# Covering the Ser17–Phe89 face of a DUF7691 domain

The target is a DUF7691 domain-containing protein from Pseudoalteromonas. The binder covers a mostly helical face of it: a greasy patch in the middle, a pair of serines beside it, a lysine-rich corner at one side and an edge of exposed backbone at the other. The binder is a small helical protein that lays its first and third helices across this face. Every structure and every outcome below was computed, not measured, so whether any of these designs really binds is unknown.

Target sequence: MGYGVVPFRMDLDLLSSILGPKNAKKGSYEVMFGILKSSLAGLDDQFEIEDGWLPATDILSLFLNGGTPQIAGNCTKHWYVIERIIQVFGVKLNNNNWYPSDAVDVFYDYDEFKIYKVDREGEIKIGLPDDFPIVFSLERKDFSKALKNIGSCDISVDQKMQFESWIADSDKANNDLILYYY

Starting design: SDWPKEILDIVEEFFDTGDFEKATSKLEELAEEFLGSDASEEELEDFKIVYAFVMVLMEKQDAERREREQQQQQ

A model of the two together, with the target as the first chain:
């Protein structure tokens, strides 16, 4: 029983248009909330209102209305809501060689892996979780740099090959890469 | 002109039936009807954004379904 990297591919422009303040007209809000509401199932059981957490639907509403998430508080639940959005609109990639694994530390070493960044411009500021999840994003313009750096890391050949497959799949789809660690 | 509800109905039916061609045909009909209306430039942009999101979602689900069916036929 260990921690691991959960990779997703998604267009960061698509993600940031869901989360950002340049969005939400009435029609877009109604459709997006309707599509995403069911994906939040189970989050209120893990992060209970009685412990001071907002309902997951309230967190989703904050994102869809272009609101700034609560910055001064613990945003652990917010980052799991973001993962649910990514599960719906993005694609989870195979992580058999990265779970369980503590190799997440390699992503801290290279500046193309942006921690807690959901948009290309850095305009969306979301508060940090207490501990997990740790979240990195890698824009597709930096895929070549990431391949070189990860390829020379002290991690297994299988982990390097799987990372290469994440990049290949994401590049083919014209997507970016998002990495959750928990 | 309750187009957001019409889109949600199309998406829900798609999730229930898996009929991607029917869902995209209904979306295209709705888009043609909307383009022929006197909608504002702002409402048209709102519709285009939603259309793009819904297409990404449905294409993803259809591709995953086709891959599962191919693997089961091996």
């Amino acid at each position: 029983m260990g921690y691991g990297v959960v990779p997703f591919r998604m267009d960061l422009d698509l993600l940031s248009s869901i989360l950002g303040p340049k969005n939400a007209k009435k029609g877009s809000y109604e459709v997006m909330f309707g599509i995403l509401k069911s994906s939040l199932a189970g989050l209120d059981d893990q992060f209970e209102i009685e412990d001071g957490w907002l309902p997951a639907t309230d967190i989703l509403s904050l994102f869809l209305n272009g609101g700034t998430p609560q910055i001064a508080g613990n945003c652990t639940k917010h980052w799991y809501v973001i993962e649910r959005i990514i599960q719906v609109f993005g694609v989870k990639l195979n992580n058999n060689n990265w779970y369980p694994s503590d190799a997440v530390d390699v992503f801290y070493d290279y500046d193309e892996f942006k921690i807690y960044k959901v948009d290309r411009e850095g305009e969306i500021k979301i508060g940090l979780p207490d501990d997990f999840p740790i979240v990195f994003s890698l824009e597709r313009k930096d895929f070549s740099k990431a391949l070189k750096n990860i390829g020379s890391c002290d991690i297994s050949v299988d982990q390097k090959m799987q990372f290469e497959s994440w990049i290949a799949d994401s590049d083919k789809a014209n997507n970016d890469l998002i990495l959750y660690y928990y | 002109s309750d187009w957001p509800k019409e889109i949600l109905d199309i998406v829900e039916e798609f999730f229930d039936t898996g009929d991607f061609e029917k869902a995209t045909s209904k979306l295209e009909e709705l888009a043609e009807e909307f383009l022929g209306s006197d909608a504002s430039e702002e409402e048209l942009e709102d519709f285009k954004i939603v259309y793009a999101f819904v297409m990404v979602l449905m294409e993803k689900q259809d591709a995953e379904r086709r891959e599962r069916e191919q693997q089961q036929q091996q």

On the target, the greasy patch is built from Leu14, Ile18, Met32 and Phe89, with Val31 and Ile35 close by. Ser17 and Ser28 add polar spots, Lys25 and Lys26 bring positive charge, and Glu30 brings negative charge. The exposed backbone runs from Gln87 to Val91.

In the starting design, the binder's helix 1 put Trp3 and Pro4 against the target's Gly27, Ile7 against Val31, and Leu8 against Glu30, Val31 and Gly34. Helix 3 did more. Its Asp46 hydrogen-bonded to Gly27 and Ser28, Phe53 filled the greasy patch, Leu57 touched Ile35, and Lys60 hydrogen-bonded to the backbone of Gln87, Val88 and Gly90. One awkward spot was the binder's Asp2, which sat near the like-charged Glu30.

## The lysine corner and the greasy patch

The first design carried p.Glu42Trp, near the start of helix 3. Its predicted effect on binding was strongly unfavorable, so the starting design remained the working design. Glu42 had only grazed the target's Lys25, and the model could not place Trp42 with any confidence. Tryptophan has no negative charge to offer a lysine, which may be part of the cost.

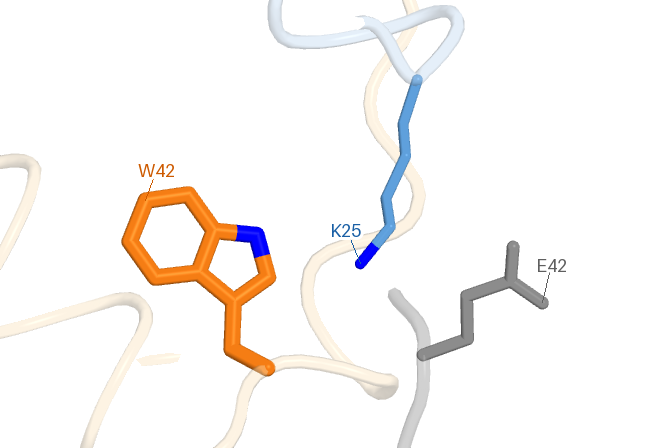
Close-up of p.Glu42Trp beside the target's Lys25, with the old side chain in gray, the new one in orange and the target in blue. Here and below, any dashes link polar atoms that lie close in one sampled model; the description keeps to bonds found in a majority of the models.

Next came p.Phe53Tyr, in the middle of helix 3. Once it was introduced, the modelled interaction between binder and target strengthened, and Tyr53 was carried forward. Phe53 had rested on Leu14, Ser17, Ile18, Met32 and Phe89. Tyr53 kept all of these but Phe89 and added hydrogen bonds to Ser17, through both its side chain and its backbone. The hydroxyl that phenylalanine lacks probably helped.

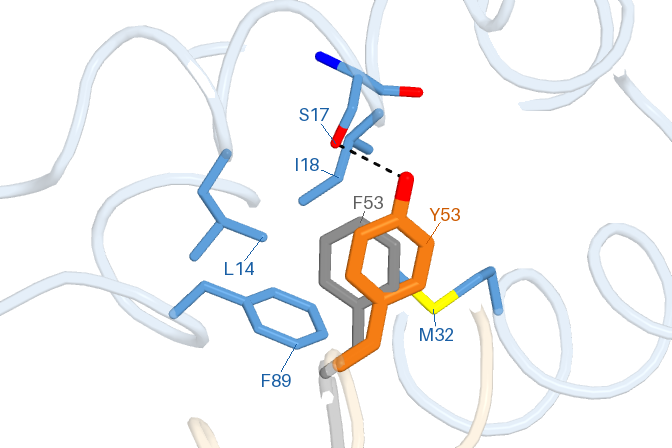
Close-up of p.Phe53Tyr among the target's Leu14, Ser17, Ile18, Met32 and Phe89.

The following design combined p.Ile7Leu + p.Tyr53Ile + p.Leu57Tyr. Its predicted affinity was a steep decline from the working design, and none of the three swaps was kept. Leu7 still met Val31, and Tyr57 held the same neighbors as Leu57: Ile35, Val88 and Phe89. Ile53 lost the Ser17 hydrogen bonds and the contact with Ile18, while regaining Phe89. The contacts cannot say which swap cost most, though a tyrosine hydroxyl among the greasy neighbors of position 57 is one plausible burden.

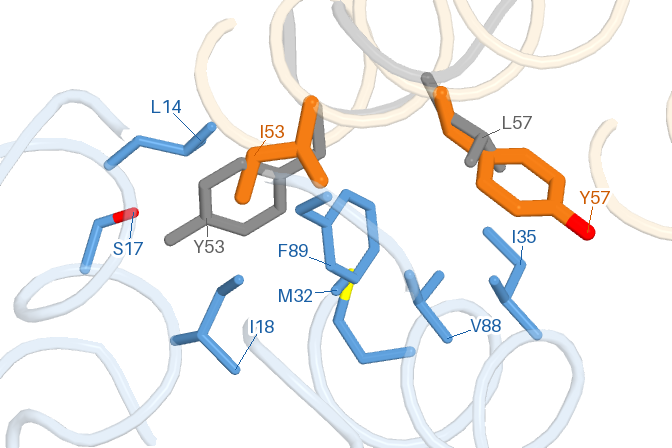
Close-up of p.Tyr53Ile and p.Leu57Tyr, with the target's Leu14, Ser17, Ile18, Met32, Ile35, Val88 and Phe89.

## Toward the exposed backbone edge

A single swap, p.Leu57Lys, tested the same helix 3 position alone. With it in place, predicted binding was far weaker than for the working design, which stayed as it was. Leu57 had been pressed against the target's Ile35, Val88 and Phe89, and Lys57 could not be positioned reliably. A charged side chain is probably a poor match for three greasy neighbors.

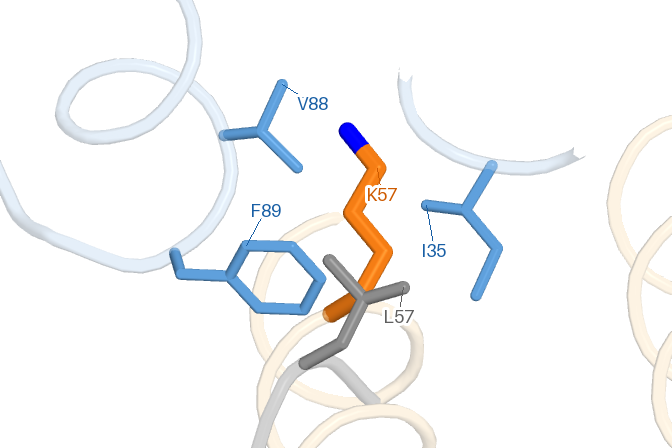
Close-up of p.Leu57Lys near the target's Ile35, Val88 and Phe89.

The pair p.Val11His + p.Lys60Trp changed one residue on each contacting helix. It was a large predicted loss for binding, and neither swap was kept. Val11 had made only a light contact with Ile35. Lys60 had done much more, hydrogen-bonding to the backbone of Gln87, Val88 and Gly90 and lying along Val88, Gly90 and Val91. Neither new side chain settled into a dependable position. A bulky, mostly nonpolar ring seems a poor substitute for a slim chain making several hydrogen bonds, although the pair does not isolate that effect.

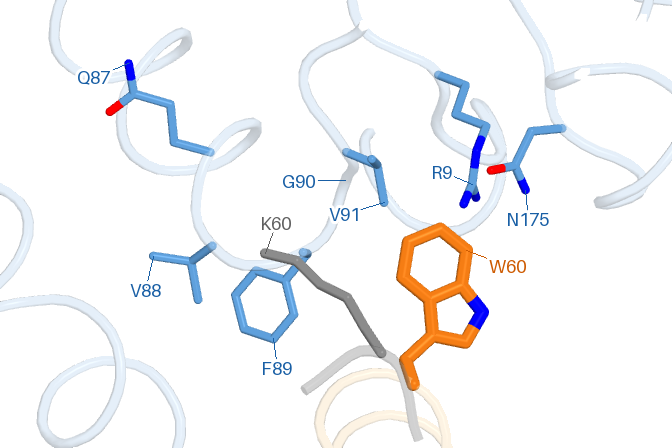
Close-up of p.Lys60Trp at the target's Gln87, Val88, Phe89, Gly90 and Val91, with Arg9 and Asn175 nearby.

Another design joined p.Pro4Tyr + p.Tyr53Met + p.Leu57Val. Predicted binding was, tentatively, much reduced, and the working design did not change. Tyr4 gained the target's Lys26 while keeping Gly27 and Glu30, and the close approach of Asp2 to Glu30 disappeared. Against that, Met53 kept only Leu14 and Met32, losing the hydrogen bonds to Ser17, and Val57 no longer reached Ile35. Valine is smaller than leucine, which probably explains that last gap.

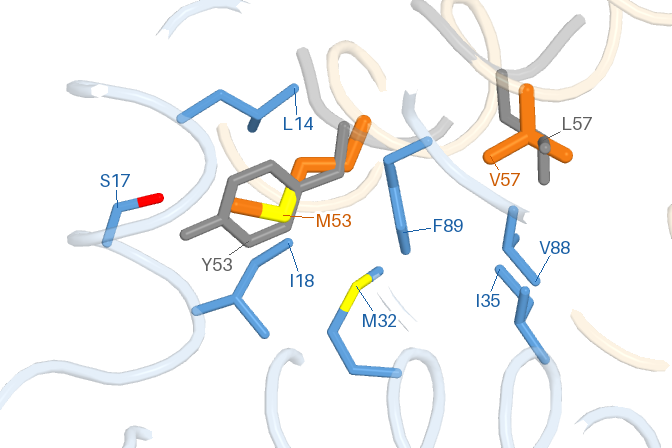
Close-up of p.Tyr53Met and p.Leu57Val, with the target's Leu14, Ser17, Ile18, Met32, Ile35, Val88 and Phe89.

## The serine side and both ends of the binder

Three residues without steady target contacts were then changed together: p.Asp16Asn + p.Ile49Tyr + p.Ala52Lys. The predicted effect was favorable for binding, and all three swaps joined the working design. Asn16 still touched nothing steadily. Tyr49 hydrogen-bonded to Ser17 and its backbone and rested on Ser28, while Lys52 lay against Leu14. Nearby, Tyr53 picked up Phe89 and a hydrogen bond to the backbone of Leu14. The larger aromatic side chain at 49 may have helped by reaching target that isoleucine did not, but the three swaps were never separated.

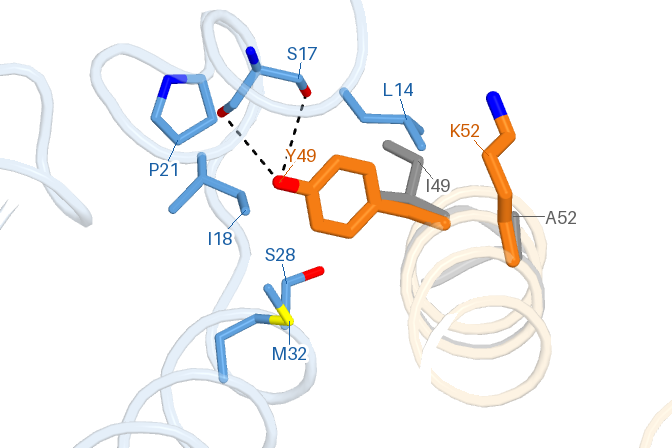
Close-up of p.Ile49Tyr and p.Ala52Lys near the target's Leu14, Ser17, Ile18, Pro21, Ser28 and Met32.

The next pair, p.Val54Phe + p.Lys60Trp, lay entirely on helix 3. Once both were introduced, the predicted interaction with the target weakened greatly, and they were dropped. Val54 had only brushed Val31 and Ile35, whereas Lys60 held its backbone hydrogen bonds at Gln87, Val88 and Gly90. The model was unsure where either replacement would sit. Phenylalanine is much larger than valine and may have been hard to fit, but Trp60 could equally be responsible.

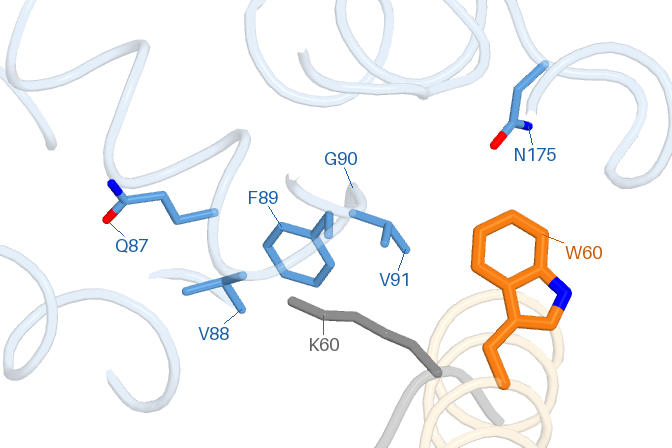
Close-up of p.Lys60Trp at the target's Gln87, Val88, Phe89, Gly90 and Val91, with Asn175 nearby.

A design spanning both ends of the interface carried p.Pro4Leu + p.Lys5Asn + p.Lys60Glu. Its predicted affinity fell far below that of the working design, which was retained. Pro4 had sat on the target's Gly27 and Glu30, Lys5 had lightly met Glu30, and Lys60 had gripped the backbone edge. None of the three new side chains had a trustworthy placement. Glutamate reverses the charge of lysine, which may have hurt at position 60, though the blame cannot be divided.

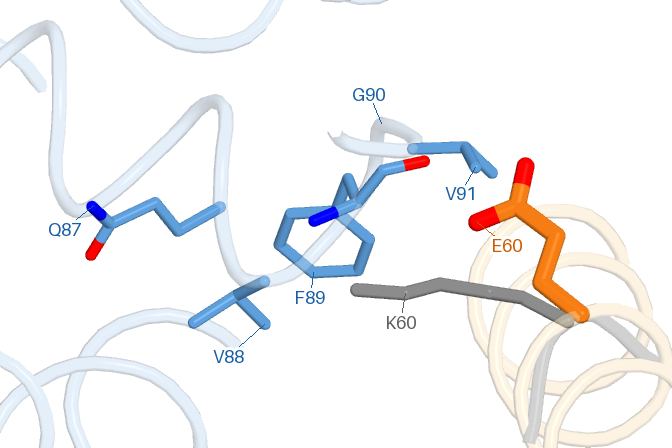
Close-up of p.Lys60Glu at the target's Gln87, Val88, Phe89, Gly90 and Val91.

## The lysine corner and the two tyrosines

By now the working design's Glu42 formed a salt bridge with the target's Lys25 and packed against it. The pair p.Glu42Asp + p.Val54Thr altered that corner and a lightly used spot further along. With both in place, predicted binding was weaker than for the working design, so neither was adopted. Asp42 kept the salt bridge but not the packing, perhaps because aspartate is shorter. Thr54 lost its slight touch on Ile35. Elsewhere, Lys52 let go of Leu14, and Tyr53 lost Ile18 and its hydrogen bond to the Leu14 backbone.

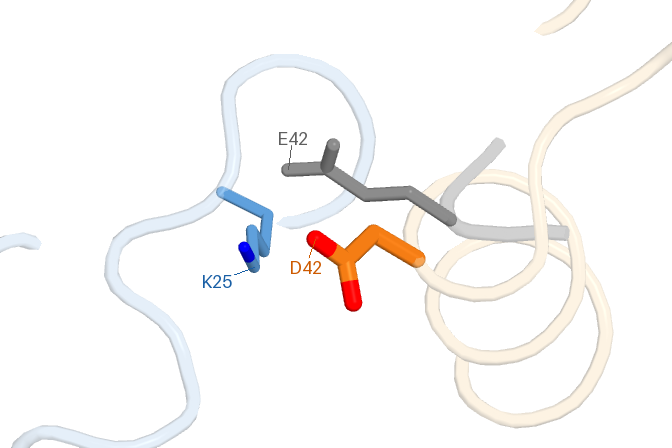
Close-up of p.Glu42Asp beside the target's Lys25.

Two hydroxyls were removed in p.Ile7Leu + p.Tyr49Phe + p.Tyr53Phe. The combination was predicted to be binding-neutral, and the working design was left alone. Leu7 met Val31 more lightly than Ile7 had. Phe49 gave up the Ser17 hydrogen bonds but lay on Ser17 and Ser28. Phe53 gave up its bond to the Leu14 backbone yet kept Leu14, Ile18, Met32 and Phe89. The retained aromatic contacts may have made up for the missing hydrogen bonds.

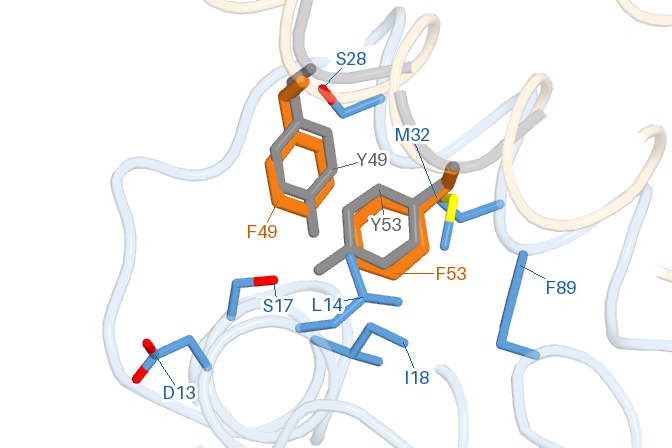
Close-up of p.Tyr49Phe and p.Tyr53Phe, with the target's Asp13, Leu14, Ser17, Ile18, Ser28, Met32 and Phe89.

The two ends of helix 3 changed in p.Glu42Ala + p.Glu64Lys. Predicted binding was, tentatively, reduced, and both glutamates stayed. Ala42 merely skimmed Lys25, without the salt bridge. Lys64 lost the faint contact that Glu64 had made with Val91. Alanine has no charge to pair with Lys25, a likely contributor, although position 64 changed as well.

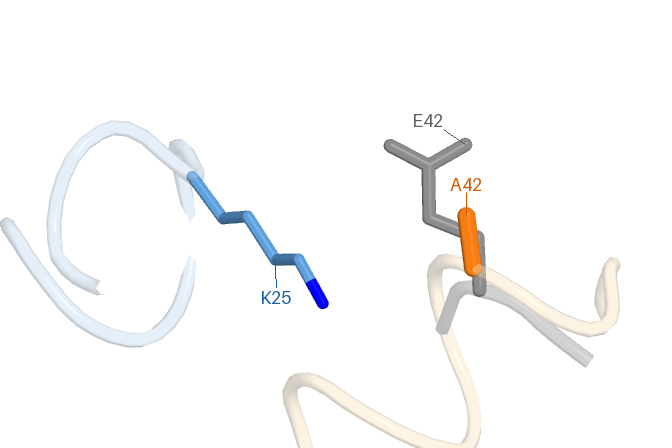
Close-up of p.Glu42Ala beside the target's Lys25.

Next, p.Tyr49Arg + p.Val50Pro + p.Tyr53Glu reworked the middle of helix 3. The predicted effect was strongly unfavorable for binding, and the working design stood. Arg49 swapped the Ser17 hydrogen bonds for slight contacts with Pro21 and Ser28. Pro50 kept Ser28 and Val31. Glu53 hydrogen-bonded to Ser17 but lost Ile18 and Phe89, and Asp46, Lys52 and Val56 each lost a contact too. Negative charge at the greasy patch is one plausible reason.

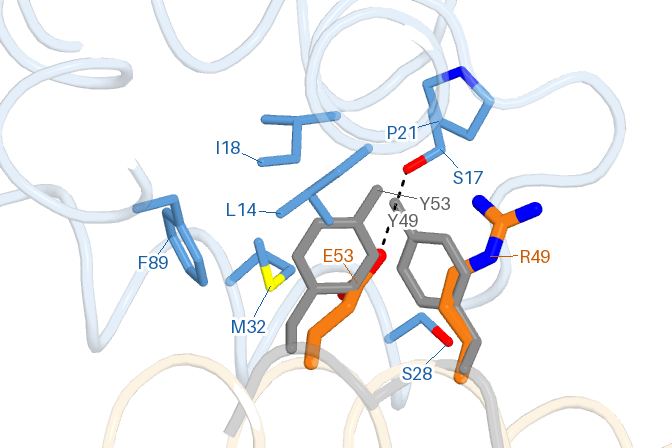
Close-up of p.Tyr49Arg and p.Tyr53Glu, with the target's Leu14, Ser17, Ile18, Pro21, Ser28, Met32 and Phe89.

## The backbone edge, the helix 1 rim and the center

The pair p.Ala52Lys had introduced a lysine that was changed again in p.Lys52Phe + p.Lys60Met. Once these were introduced, the modelled interaction weakened, and both lysines were kept. Phe52 found no steady partner. Met60 lay on Phe89, Gly90 and Val91 but made none of the backbone hydrogen bonds, which methionine's side chain is poorly suited to form; that may account for part of the drop. Glu64 gained Val91, while Tyr53 lost Ile18, Met32 and its bond to the Leu14 backbone.

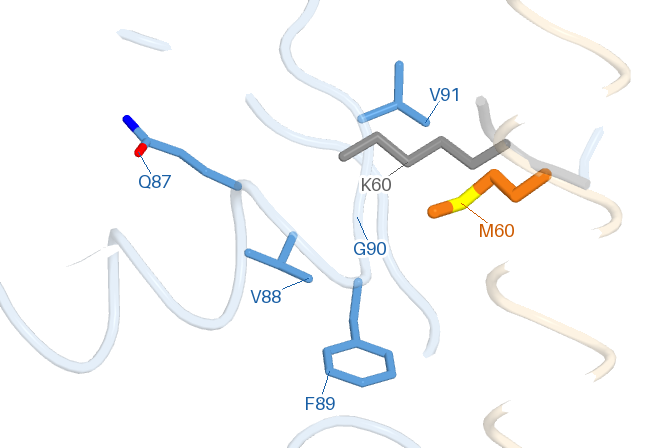
Close-up of p.Lys60Met at the target's Gln87, Val88, Phe89, Gly90 and Val91.

On helix 1, p.Lys5Gln was tried alone. Its predicted affinity showed no real departure from that of the working design, which kept Lys5. Both side chains only skirted the target's Glu30. So light a contact at the rim probably counts for little, even when a positive charge is removed.

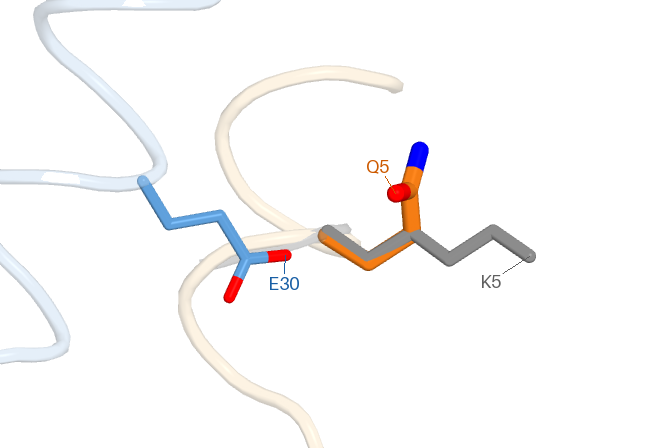
Close-up of p.Lys5Gln near the target's Glu30.

The center of helix 3 changed again with p.Val50Ala + p.Tyr53His. With both in place, predicted binding was stronger than for the working design, and both were carried forward. Ala50 kept Ser28 and Val31 despite its smaller size. His53 stayed on Leu14, Ile18 and Met32 and hydrogen-bonded to Ser17, giving up Phe89 and the Leu14 backbone. Tyr49 gained Met32 and Lys60 gained Phe89, while Lys52 left Leu14. Histidine offers both an aromatic ring and hydrogen-bonding ability, which may suit this mixed spot, but the pair was not separated.

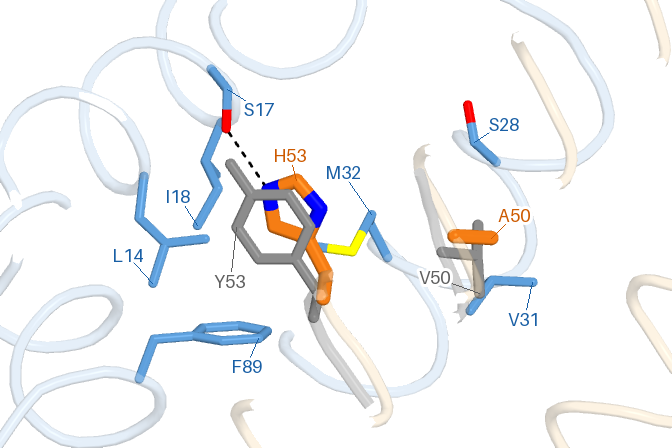
Close-up of p.Val50Ala and p.Tyr53His, with the target's Leu14, Ser17, Ile18, Ser28, Val31, Met32 and Phe89.

The design with p.Leu8Val + p.Glu42Leu + p.Asp46Glu touched both helices. It was a large predicted loss for binding, and none of it was kept. Val8 held Val31 but lost Glu30 and Gly34. Leu42 just reached Asn23 and Lys25. Glu46 kept Lys25 alone, losing every hydrogen bond to Gly27 and Ser28. Glutamate shares aspartate's charge but is longer, so it may not fit the same spot. Val56 and Leu57 also lost contacts, with Leu14 and Phe89 respectively.

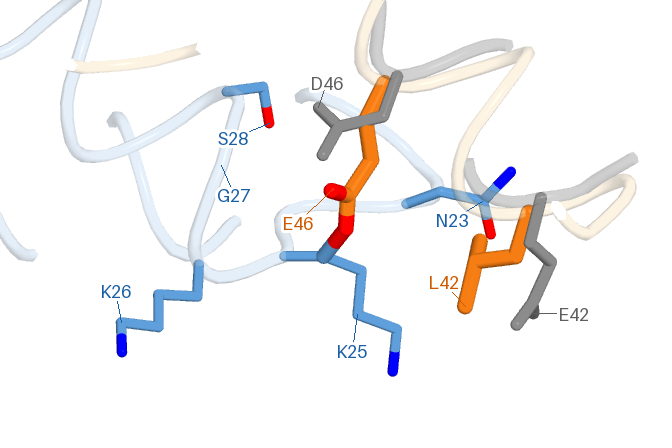
Close-up of p.Glu42Leu and p.Asp46Glu near the target's Asn23, Lys25, Lys26, Gly27 and Ser28.

The pair p.His53Val + p.Lys60Gln changed the center and the backbone edge together. Predicted binding was, tentatively, unchanged, and the working design kept His53 and Lys60. Val53 touched only Met32 and Phe89, without the Ser17 hydrogen bond. Gln60 still hydrogen-bonded to the backbone, now at Phe89 and Gly90, and rested on Val91. That retained ability may have helped hold binding level, even as Tyr49, Ala50 and Val56 each lost a contact.

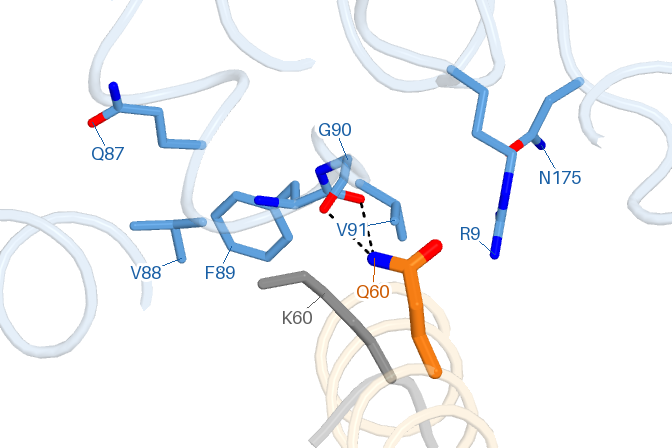
Close-up of p.Lys60Gln at the target's Gln87, Val88, Phe89, Gly90 and Val91, with Arg9 and Asn175 nearby.

## What this target wants from a binder

The best design overall was the one completed by p.Val50Ala + p.Tyr53His. It also carries Asn16, Tyr49 and Lys52, and its predicted binding is far stronger than the starting design's.

Final design: SDWPKEILDIVEEFFNTGDFEKATSKLEELAEEFLGSDASEEELEDFKYAYKHVMVLMEKQDAERREREQQQQQ

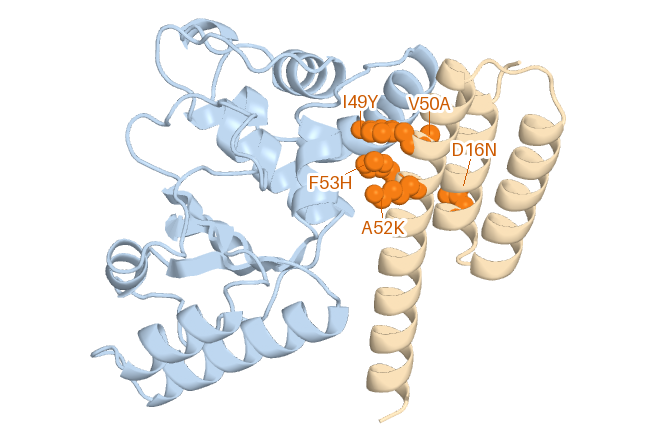
The whole final complex, with the target in pale blue, the binder in pale orange and the side chains that differ from the start shown as orange spheres.

The predictions favor a third helix that matches each part of this face in turn. Near the target's Lys25, they favor keeping Glu42: tryptophan alone was costly, and aspartate, alanine and leucine all appeared in weaker combinations. At 46, aspartate's hydrogen bonds to Gly27 and Ser28 look worth keeping, though glutamate was tried only in company.

Over Ser17 and the greasy patch, aromatic side chains at 49 and 53 look suitable. Tyrosine beat phenylalanine at 53 when tested alone, yet phenylalanine at both positions was later neutral, and the best design has histidine at 53. Valine at 53 was also tolerated alongside Gln60, so a ring is not strictly required. Glutamate, methionine and isoleucine at 53 appeared only in much weaker combinations.

Position 57 favors leucine against Ile35, Val88 and Phe89, and lysine there is the clearest thing to avoid. At 60, a slim side chain that can hydrogen-bond to exposed backbone is favored. Lysine served throughout and glutamine was tolerated, while designs with tryptophan, glutamate or methionine weakened, always with other swaps present.

Helix 1 supports the interface through Trp3, Pro4, Ile7 and Leu8, but its rim at Lys5 accepts glutamine. Asp2 still sits near the like-charged Glu30, and no design tested a change there.